# Designing a minibinder for an Eisenbacteria DinB family protein

The target is a DinB family protein from Eisenbacteria bacterium.

Target sequence: MKLTGDRYEALCADLDDALRALVAPLECDPALWTRRPARRPTAWSAGGHVAHLALCLEDARAGLERALDRLRAGALPPPPRRGPLEALFVRIAVQGGRLPRGGRTSPAFEPPAQATREDVLARLAREGRRHRALGLALAPSDRDRLWAPNPFRTSWHYRLPEMVRMHAVHARHHAALVRDIAAG

Starting binder, the initial baseline: MSDDDKELVKEVVEFAKEVIDEYKSKGGNPAEVVDKVIDILVSFLKLWFGDSDDDEVAKDLIKLIKAELRKR

Predicted complex (target, then binder):
Amino acid sequence: MKLTGDRYEALCADLDDALRALVAPLECDPALWTRRPARRPTAWSAGGHVAHLALCLEDARAGLERALDRLRAGALPPPPRRGPLEALFVRIAVQGGRLPRGGRTSPAFEPPAQATREDVLARLAREGRRHRALGLALAPSDRDRLWAPNPFRTSWHYRLPEMVRMHAVHARHHAALVRDIAAG
Amino acid sequence: MSDDDKELVKEVVEFAKEVIDEYKSKGGNPAEVVDKVIDILVSFLKLWFGDSDDDEVAKDLIKLIKAELRKR
Repeated sequence: MKLTGDRYEALCADLDDALRALVAPLECDPALWTRRPARRPTAWSAGGHVAHLALCLEDARAGLERALDRLRAGALPPPPRRGPLEALFVRIAVQGGRLPRGGRTSPAFEPPAQATREDVLARLAREGRRHRALGLALAPSDRDRLWAPNPFRTSWHYRLPEMVRMHAVHARHHAALVRDIAAG
Repeated sequence: MSDDDKELVKEVVEFAKEVIDEYKSKGGNPAEVVDKVIDILVSFLKLWFGDSDDDEVAKDLIKLIKAELRKR
């Protein structure tokens, strides 16, 4: 799938599917919310993975809204040109649907100890809708011009369609981890 | 080597060939371009595997990528 503004609805539909895959086991078994991997009792619970995704989407959406304000004011520069390392990363991770194996979660995105199930699920669903609405308010070419810093490496960036694709990749990664916890 | 690792190598090599071909089309020195592209790929694999215990996998992938690009 091309990562362009004219494909935005398809990219949002893919994100919706990924978020559905993430939460489905927890809807079937609410007790899973607090369950941790048996071999790693200090690892995140299944609910922790969902809360982590909600934090990541909220942060990205806030950054995109700030970029949109700048775009509308004529103050957002064009997306920076990419060097070959960044371009390769986008090809392999974003387009290819993979996460780096050595990556670590920033403390800002660690799931909070006291996040309620209902609040986290509502926030996740809301952020999916907010990403969709943010881009649908723009012409396809403006979706390609809207960009925000890459949260993993702030000298890098994602355009809006790439950010939505990366959310889907990220959500599916954690969906697999939730399924592993569910299976025991 | 896993199927995921094989697919990663394929994608990385394909990207590298595109960069090399673009530079050659602009009159660039092929030997210098290949060496520069190899340096980029080494940096990418260090980033990709980071602090993981897969250092030997990264070394093996670098070797395979060099062999593929040197065929050109």

All structures and binding effects here, however plausible, are computed rather than measured.

## p.Ser2Glu/p.Phe44Trp/p.Ser52Tyr

Is p.Ser2Glu/p.Phe44Trp/p.Ser52Tyr tolerated without loss of affinity?

Prediction: No, affinity falls sharply. In the baseline, Phe44 on the binder's second helix sits against target Leu85, Leu88, Phe89 and Ile92, while loop residues Ser2 and Ser52 make little or no contact. The mutant has no reliably modelled complex. Tryptophan may crowd this hydrophobic patch, but the other changes could share the blame.

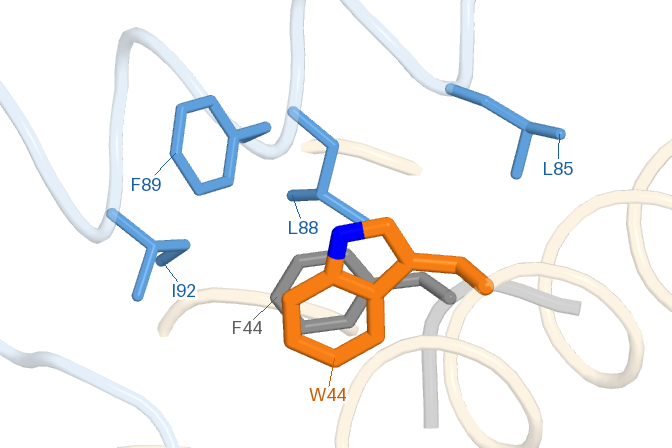
The p.Phe44Trp change beside target Leu85, Leu88, Phe89 and Ile92, with the old side chain gray, the new one orange and target residues blue. Only one of the repeated predictions is pictured each time, with dashes for its possible hydrogen bonds; some don't hold up in repeat predictions, and the text doesn't count them.

## p.Trp48Leu

What does p.Trp48Leu do to binding strength?

Prediction: It decreases greatly. Binder Trp48, on the second helix, spans target Phe89, Ile92, Ala93, Arg98, Leu99 and Pro100. Leucine keeps only Pro100 and a backbone hydrogen bond to target Arg101. New contacts elsewhere do not compensate, suggesting that this site needs the broad indole ring.

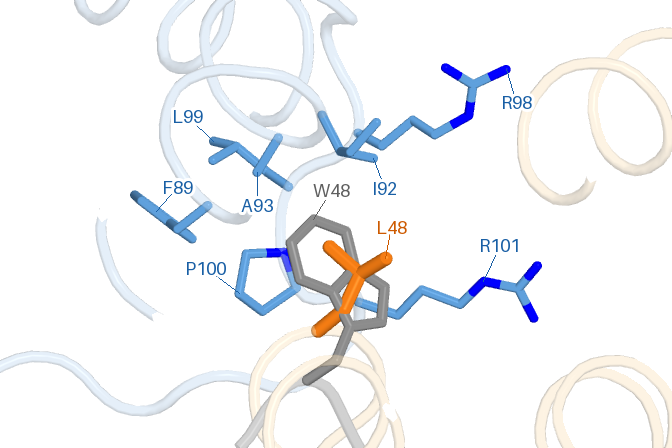
The p.Trp48Leu change with target Phe89, Ile92, Ala93 and Arg98 through Arg101.

## p.Phe44Tyr

Would p.Phe44Tyr hurt the binder's grip on the target?

Prediction: Yes, severely, and the binder can no longer be placed with confidence. The only addition is a hydroxyl on the ring that meets target Leu85, Leu88, Phe89 and Ile92. These greasy surroundings probably offer it neither room nor a hydrogen-bond partner.

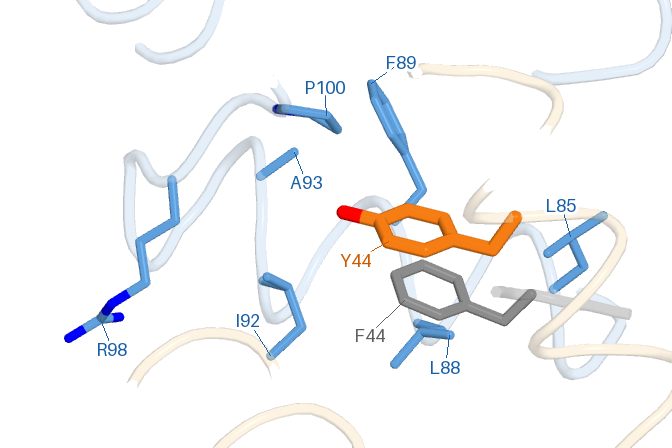
The p.Phe44Tyr change amid target residues including Leu85, Leu88, Phe89 and Ile92.

## p.Phe15Tyr

How does p.Phe15Tyr stack up against the baseline on binding?

Prediction: Roughly level. Phe15, on the binder's first helix, lies against target Pro84, Ala87, Leu88 and Arg91. Tyrosine keeps Leu88 and Arg91 and hydrogen-bonds to the Pro84 backbone, which may offset its reduced packing. The baseline retains phenylalanine.

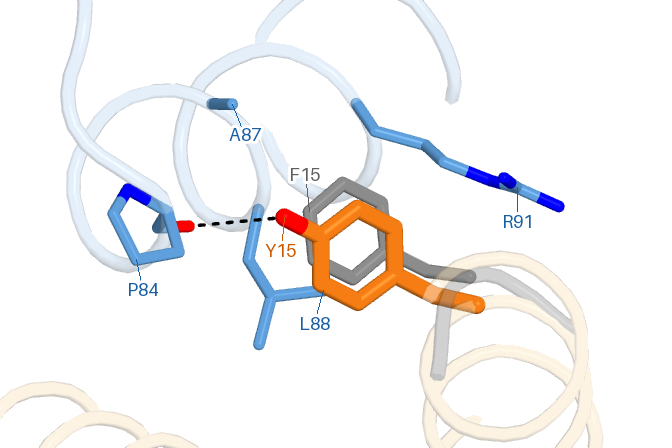
The p.Phe15Tyr change with target Pro84, Ala87, Leu88 and Arg91.

## p.Glu7Trp

Can the binder take p.Glu7Trp without losing affinity?

Prediction: Yes, and affinity even improves. Glu7, on the first helix, only grazes target Arg98, whereas tryptophan rests against Ile92, Gly96 and Arg98. Its flat ring plausibly covers surface that glutamate leaves unused. Binder Glu11 also gains a salt bridge to target Arg91, although binder Val12 loses Ile92. This mutant becomes the baseline.

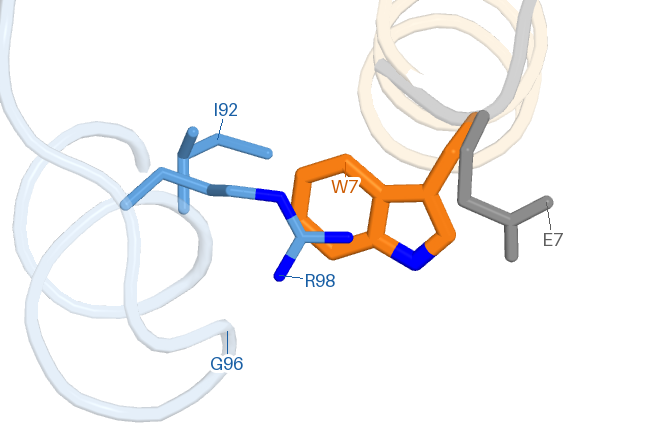
The p.Glu7Trp change with target Ile92, Gly96 and Arg98.

## p.Trp7Lys/p.Ile40Gln/p.Asp54Gln

What is the impact of p.Trp7Lys/p.Ile40Gln/p.Asp54Gln on binding strength?

Prediction: It drops steeply. Lysine gives up the tryptophan's packing and merely brushes target Arg98. Gln40, on the second helix, loosens isoleucine's hold on target Pro84 and Leu85, and loop residue Gln54 lacks aspartate's salt bridge to target Arg101. Binder Asp4 and Glu11 lose salt bridges too. Lost hydrophobic contact and lost charge pairing could both contribute.

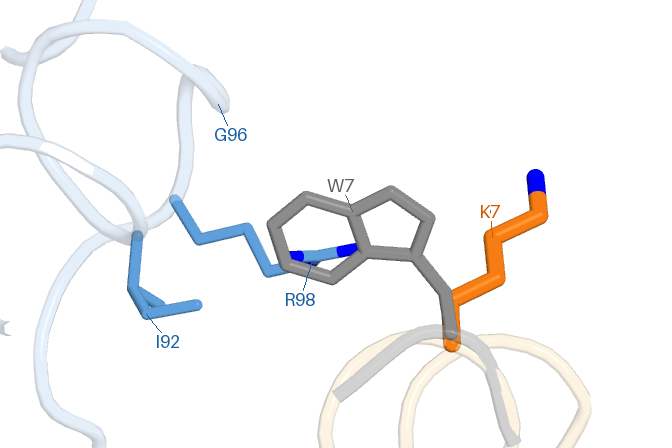
The p.Trp7Lys change with target Ile92, Gly96 and Arg98.

## p.Asp4Asn/p.Glu11Asp/p.Phe44Ile

Would p.Asp4Asn/p.Glu11Asp/p.Phe44Ile weaken the binder's hold?

Prediction: Yes, drastically, with no dependable bound arrangement. The changes neutralize Asp4, a first-helix partner of target Arg98 and Arg101, shorten Glu11, which reaches target Arg91 and Ile92, and remove the Phe44 ring. Their effects cannot be separated, though the result fits a need for phenylalanine's particular shape at position 44.

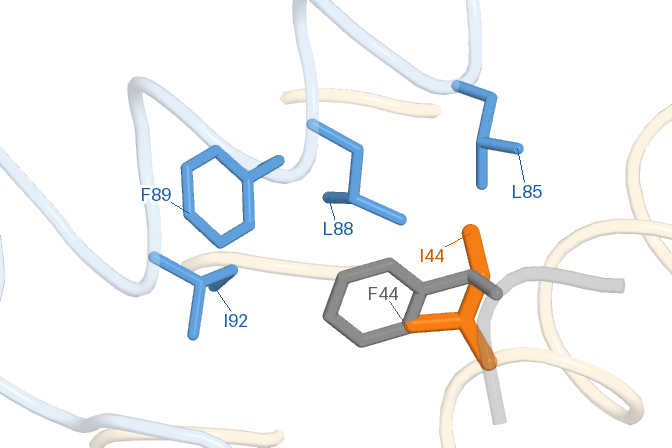
The p.Phe44Ile change with target Leu85, Leu88, Phe89 and Ile92.

## p.Phe49Trp

How does p.Phe49Trp compare with the baseline on binding?

Prediction: Far behind it. At this position, which ends the binder's second helix, both rings lean against target Arg101, so the contacts do not explain the loss. The larger ring may fit poorly within the binder itself.

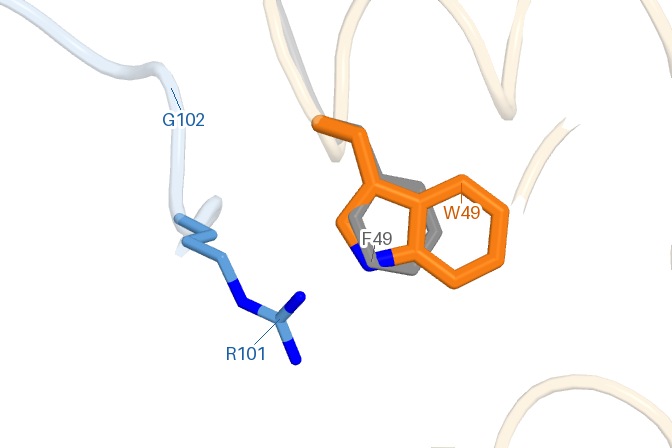
The p.Phe49Trp change with target Arg101 and Gly102.

## p.Val19Leu/p.Ile40Val/p.Asp54Glu

Is affinity preserved with p.Val19Leu/p.Ile40Val/p.Asp54Glu?

Prediction: Yes, and it rises. On the first helix, Leu19 reaches target Pro84, where valine makes no lasting contact. Val40 keeps Pro84 but lets go of target Leu85, and Glu54 preserves the salt bridge to target Arg101. Better nonpolar coverage of Pro84 is a possible cause, but no change is tested alone. All three enter the baseline.

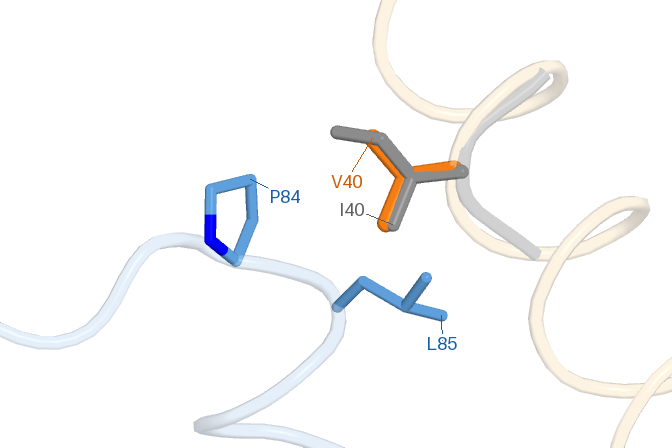
The p.Ile40Val change with target Pro84 and Leu85.

## p.Asn29Ser/p.Gly50Ala/p.Asp51Asn

How does p.Asn29Ser/p.Gly50Ala/p.Asp51Asn affect binding strength?

Prediction: It increases. All three changes lie in binder loops. Position 29 stays clear of the target, and Ala50, like glycine, just skims target Gly102. Asn51 surrenders aspartate's salt bridge to target Arg104. Binder Ser52 now settles against target Arg101, while binder Trp48 loses its backbone hydrogen bond to Gly102. These contacts do not readily explain the gain, which may reflect a more favorable loop shape. The changes carry forward together.

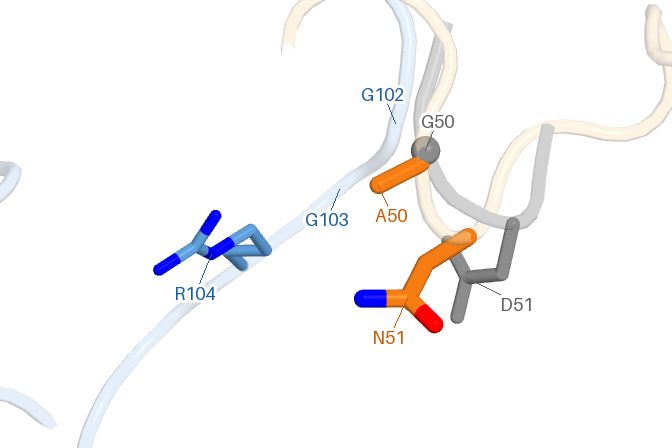
The p.Asp51Asn and p.Gly50Ala changes with target Gly102, Gly103 and Arg104.

## p.Leu19Ile/p.Leu41Gln/p.Leu47Lys

Would p.Leu19Ile/p.Leu41Gln/p.Leu47Lys hurt the binder's grip?

Prediction: Yes, binding weakens. Leu47, on the second helix, nestles against target Phe152 and Trp156, whereas lysine loses that packing and brings a positive charge near target Arg153. Ile19 largely withdraws from target Pro84, and position 41 remains marginal to target Leu88. Charge repulsion and poorer packing are both likely contributors.

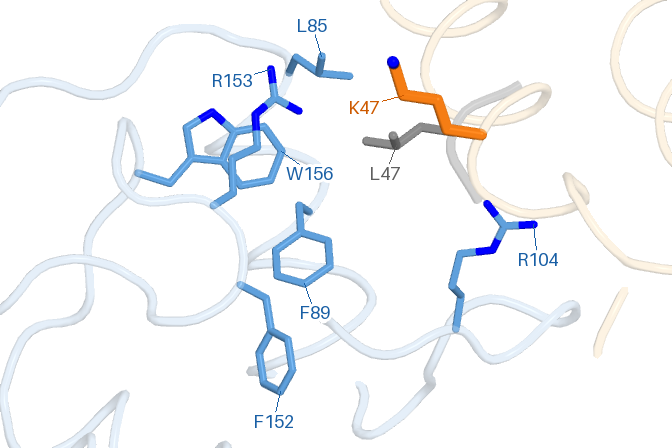
The p.Leu47Lys change among target residues including Phe152, Arg153 and Trp156.

## p.Asp5Leu/p.Tyr23Ile/p.Trp48Ile

Where does p.Asp5Leu/p.Tyr23Ile/p.Trp48Ile stand against the baseline on binding?

Prediction: A long way behind. On the first helix, Leu5 cannot replace aspartate's salt bridge to target Arg101, and Ile23 loses tyrosine's faint contact with target Pro84. Ile48 retains only Pro100 from the wide target surface that tryptophan covers. Binder Glu11 and Glu14 also part from target Arg91. The similarity to p.Trp48Leu makes position 48 a strong suspect, though not the only one.

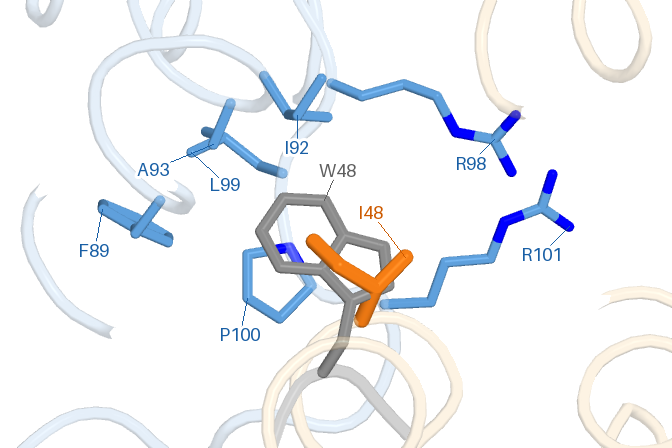
The p.Trp48Ile change with target Phe89, Ile92, Ala93 and Arg98 through Arg101.

## p.Glu18Gln

Is p.Glu18Gln tolerated without loss of affinity?

Prediction: Yes, with affinity essentially unchanged. On the binder's first helix, Glu18 forms a salt bridge with target Arg91, and neutral glutamine substitutes a hydrogen bond. The charge here seems to add little. The baseline keeps glutamate.

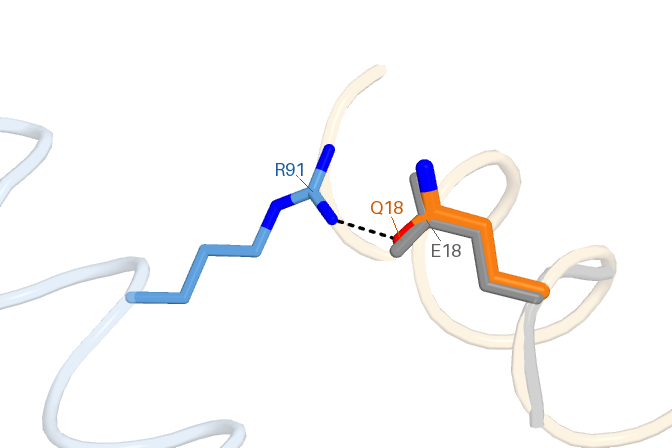
The p.Glu18Gln change beside target Arg91.

## p.Glu18Arg

What does p.Glu18Arg do to binding strength?

Prediction: It is about the same. The salt bridge gives way to a positive charge close to target Arg91. Water may screen the repulsion, and binder Glu11 and Glu14 still offer Arg91 acidic partners. The baseline stands.

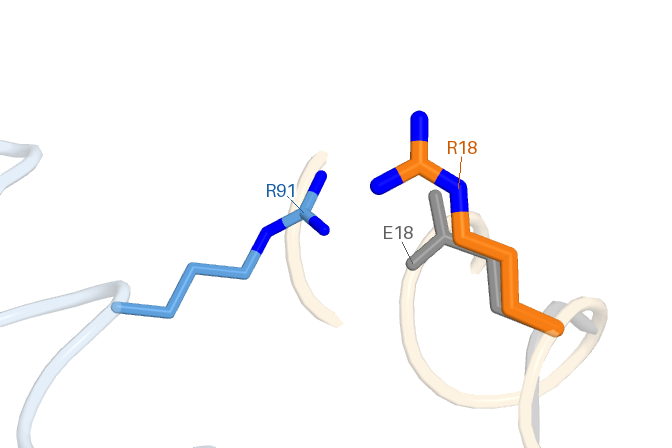
The p.Glu18Arg change beside target Arg91.

## p.Glu18Val

Would p.Glu18Val loosen the binder's hold?

Prediction: No, binding should hold steady. Short, nonpolar valine gives up target Arg91 and finds no other stable contact. Taken with glutamine and arginine, this suggests that a visible salt bridge can be dispensable. Glu18 stays in the baseline.

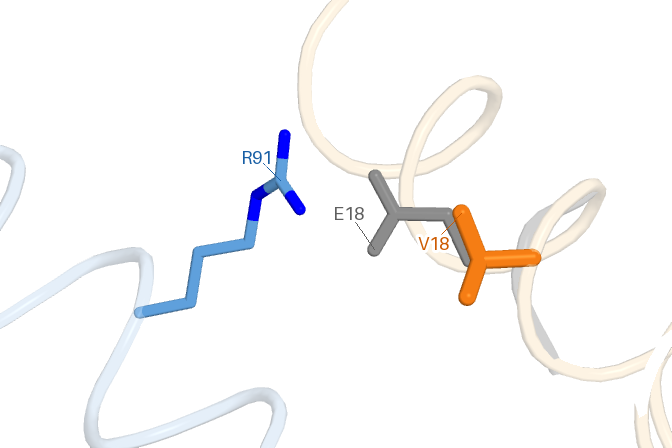
The p.Glu18Val change beside target Arg91.

## p.Phe15Leu/p.Leu41Phe/p.Ser43Glu

How does p.Phe15Leu/p.Leu41Phe/p.Ser43Glu stack up against the baseline on binding?

Prediction: Far behind it. Leu15 keeps target Leu88 and Arg91 and adds Ile92, but abandons Pro84 and Ala87. On the second helix, Phe41 presses more closely on target Leu88, and Glu43 puts a charge where serine meets hydrophobic target Leu85. Binder Leu19 also loses Pro84, and binder Glu14 loses Arg91. Uncovering Pro84 may matter, but so may the added bulk or charge.

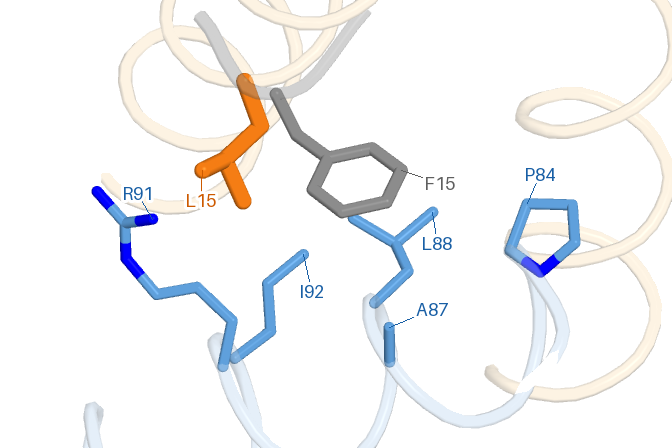
The p.Phe15Leu change with target Pro84, Ala87, Leu88, Arg91 and Ile92.

## p.Asp4Glu

Can the binder take p.Asp4Glu without losing affinity?

Prediction: Yes, affinity stays about level. Glutamate preserves the salt bridge to target Arg98 and lays its longer chain against that residue. Either acid appears to serve, and the baseline keeps aspartate.

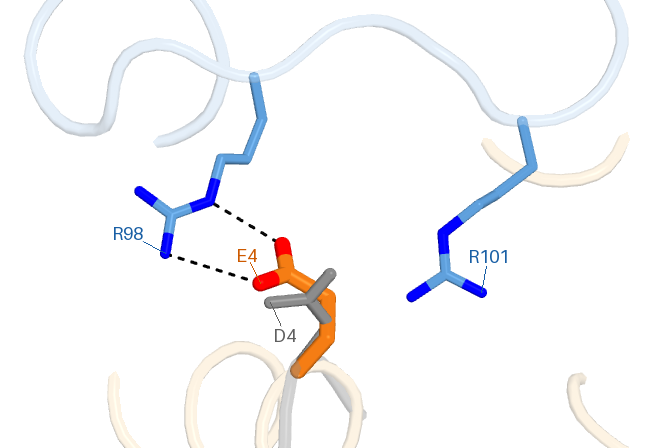
The p.Asp4Glu change with target Arg98 and Arg101.

## What the predictions favor

The best design carries p.Glu7Trp/p.Val19Leu/p.Asn29Ser/p.Ile40Val/p.Gly50Ala/p.Asp51Asn/p.Asp54Glu. It has a confidently modelled interface and is predicted to bind far better than the starting binder.

Final sequence: MSDDDKWLVKEVVEFAKELIDEYKSKGGSPAEVVDKVIDVLVSFLKLWFANSDEDEVAKDLIKLIKAELRKR

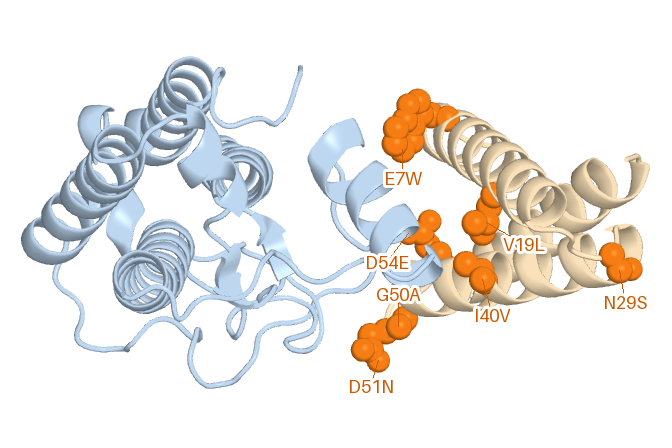
The whole final complex, with the target pale blue, the binder pale orange and side chains that differ from the start as orange spheres.

The predictions favor a hydrophobic center built on binder Phe44, against target Leu85, Leu88, Phe89 and Ile92, and binder Trp48, reaching from Phe89 to Pro100. Binder Phe49 belongs beside target Arg101, and binder Trp7 usefully extends coverage over target Ile92, Gly96 and Arg98. Binder position 15 accepts phenylalanine or tyrosine. With less direct evidence, nonpolar residues are preferred at binder positions 19 and 40, near target Pro84, and at 47, near target Phe152 and Trp156.

Around this center, acids at binder positions 4, 5, 11, 14 and 54 complement target Arg91, Arg98 and Arg101, although their individual worth is unresolved. Position 18 is permissive, and the best design does without the salt bridge at position 51.

The predictions argue against replacing binder Phe44, even with tyrosine, shrinking Trp48 or enlarging Phe49. More tentatively, they discourage polar or charged replacements against the target's hydrophobic patches, particularly a positive charge near its Arg153.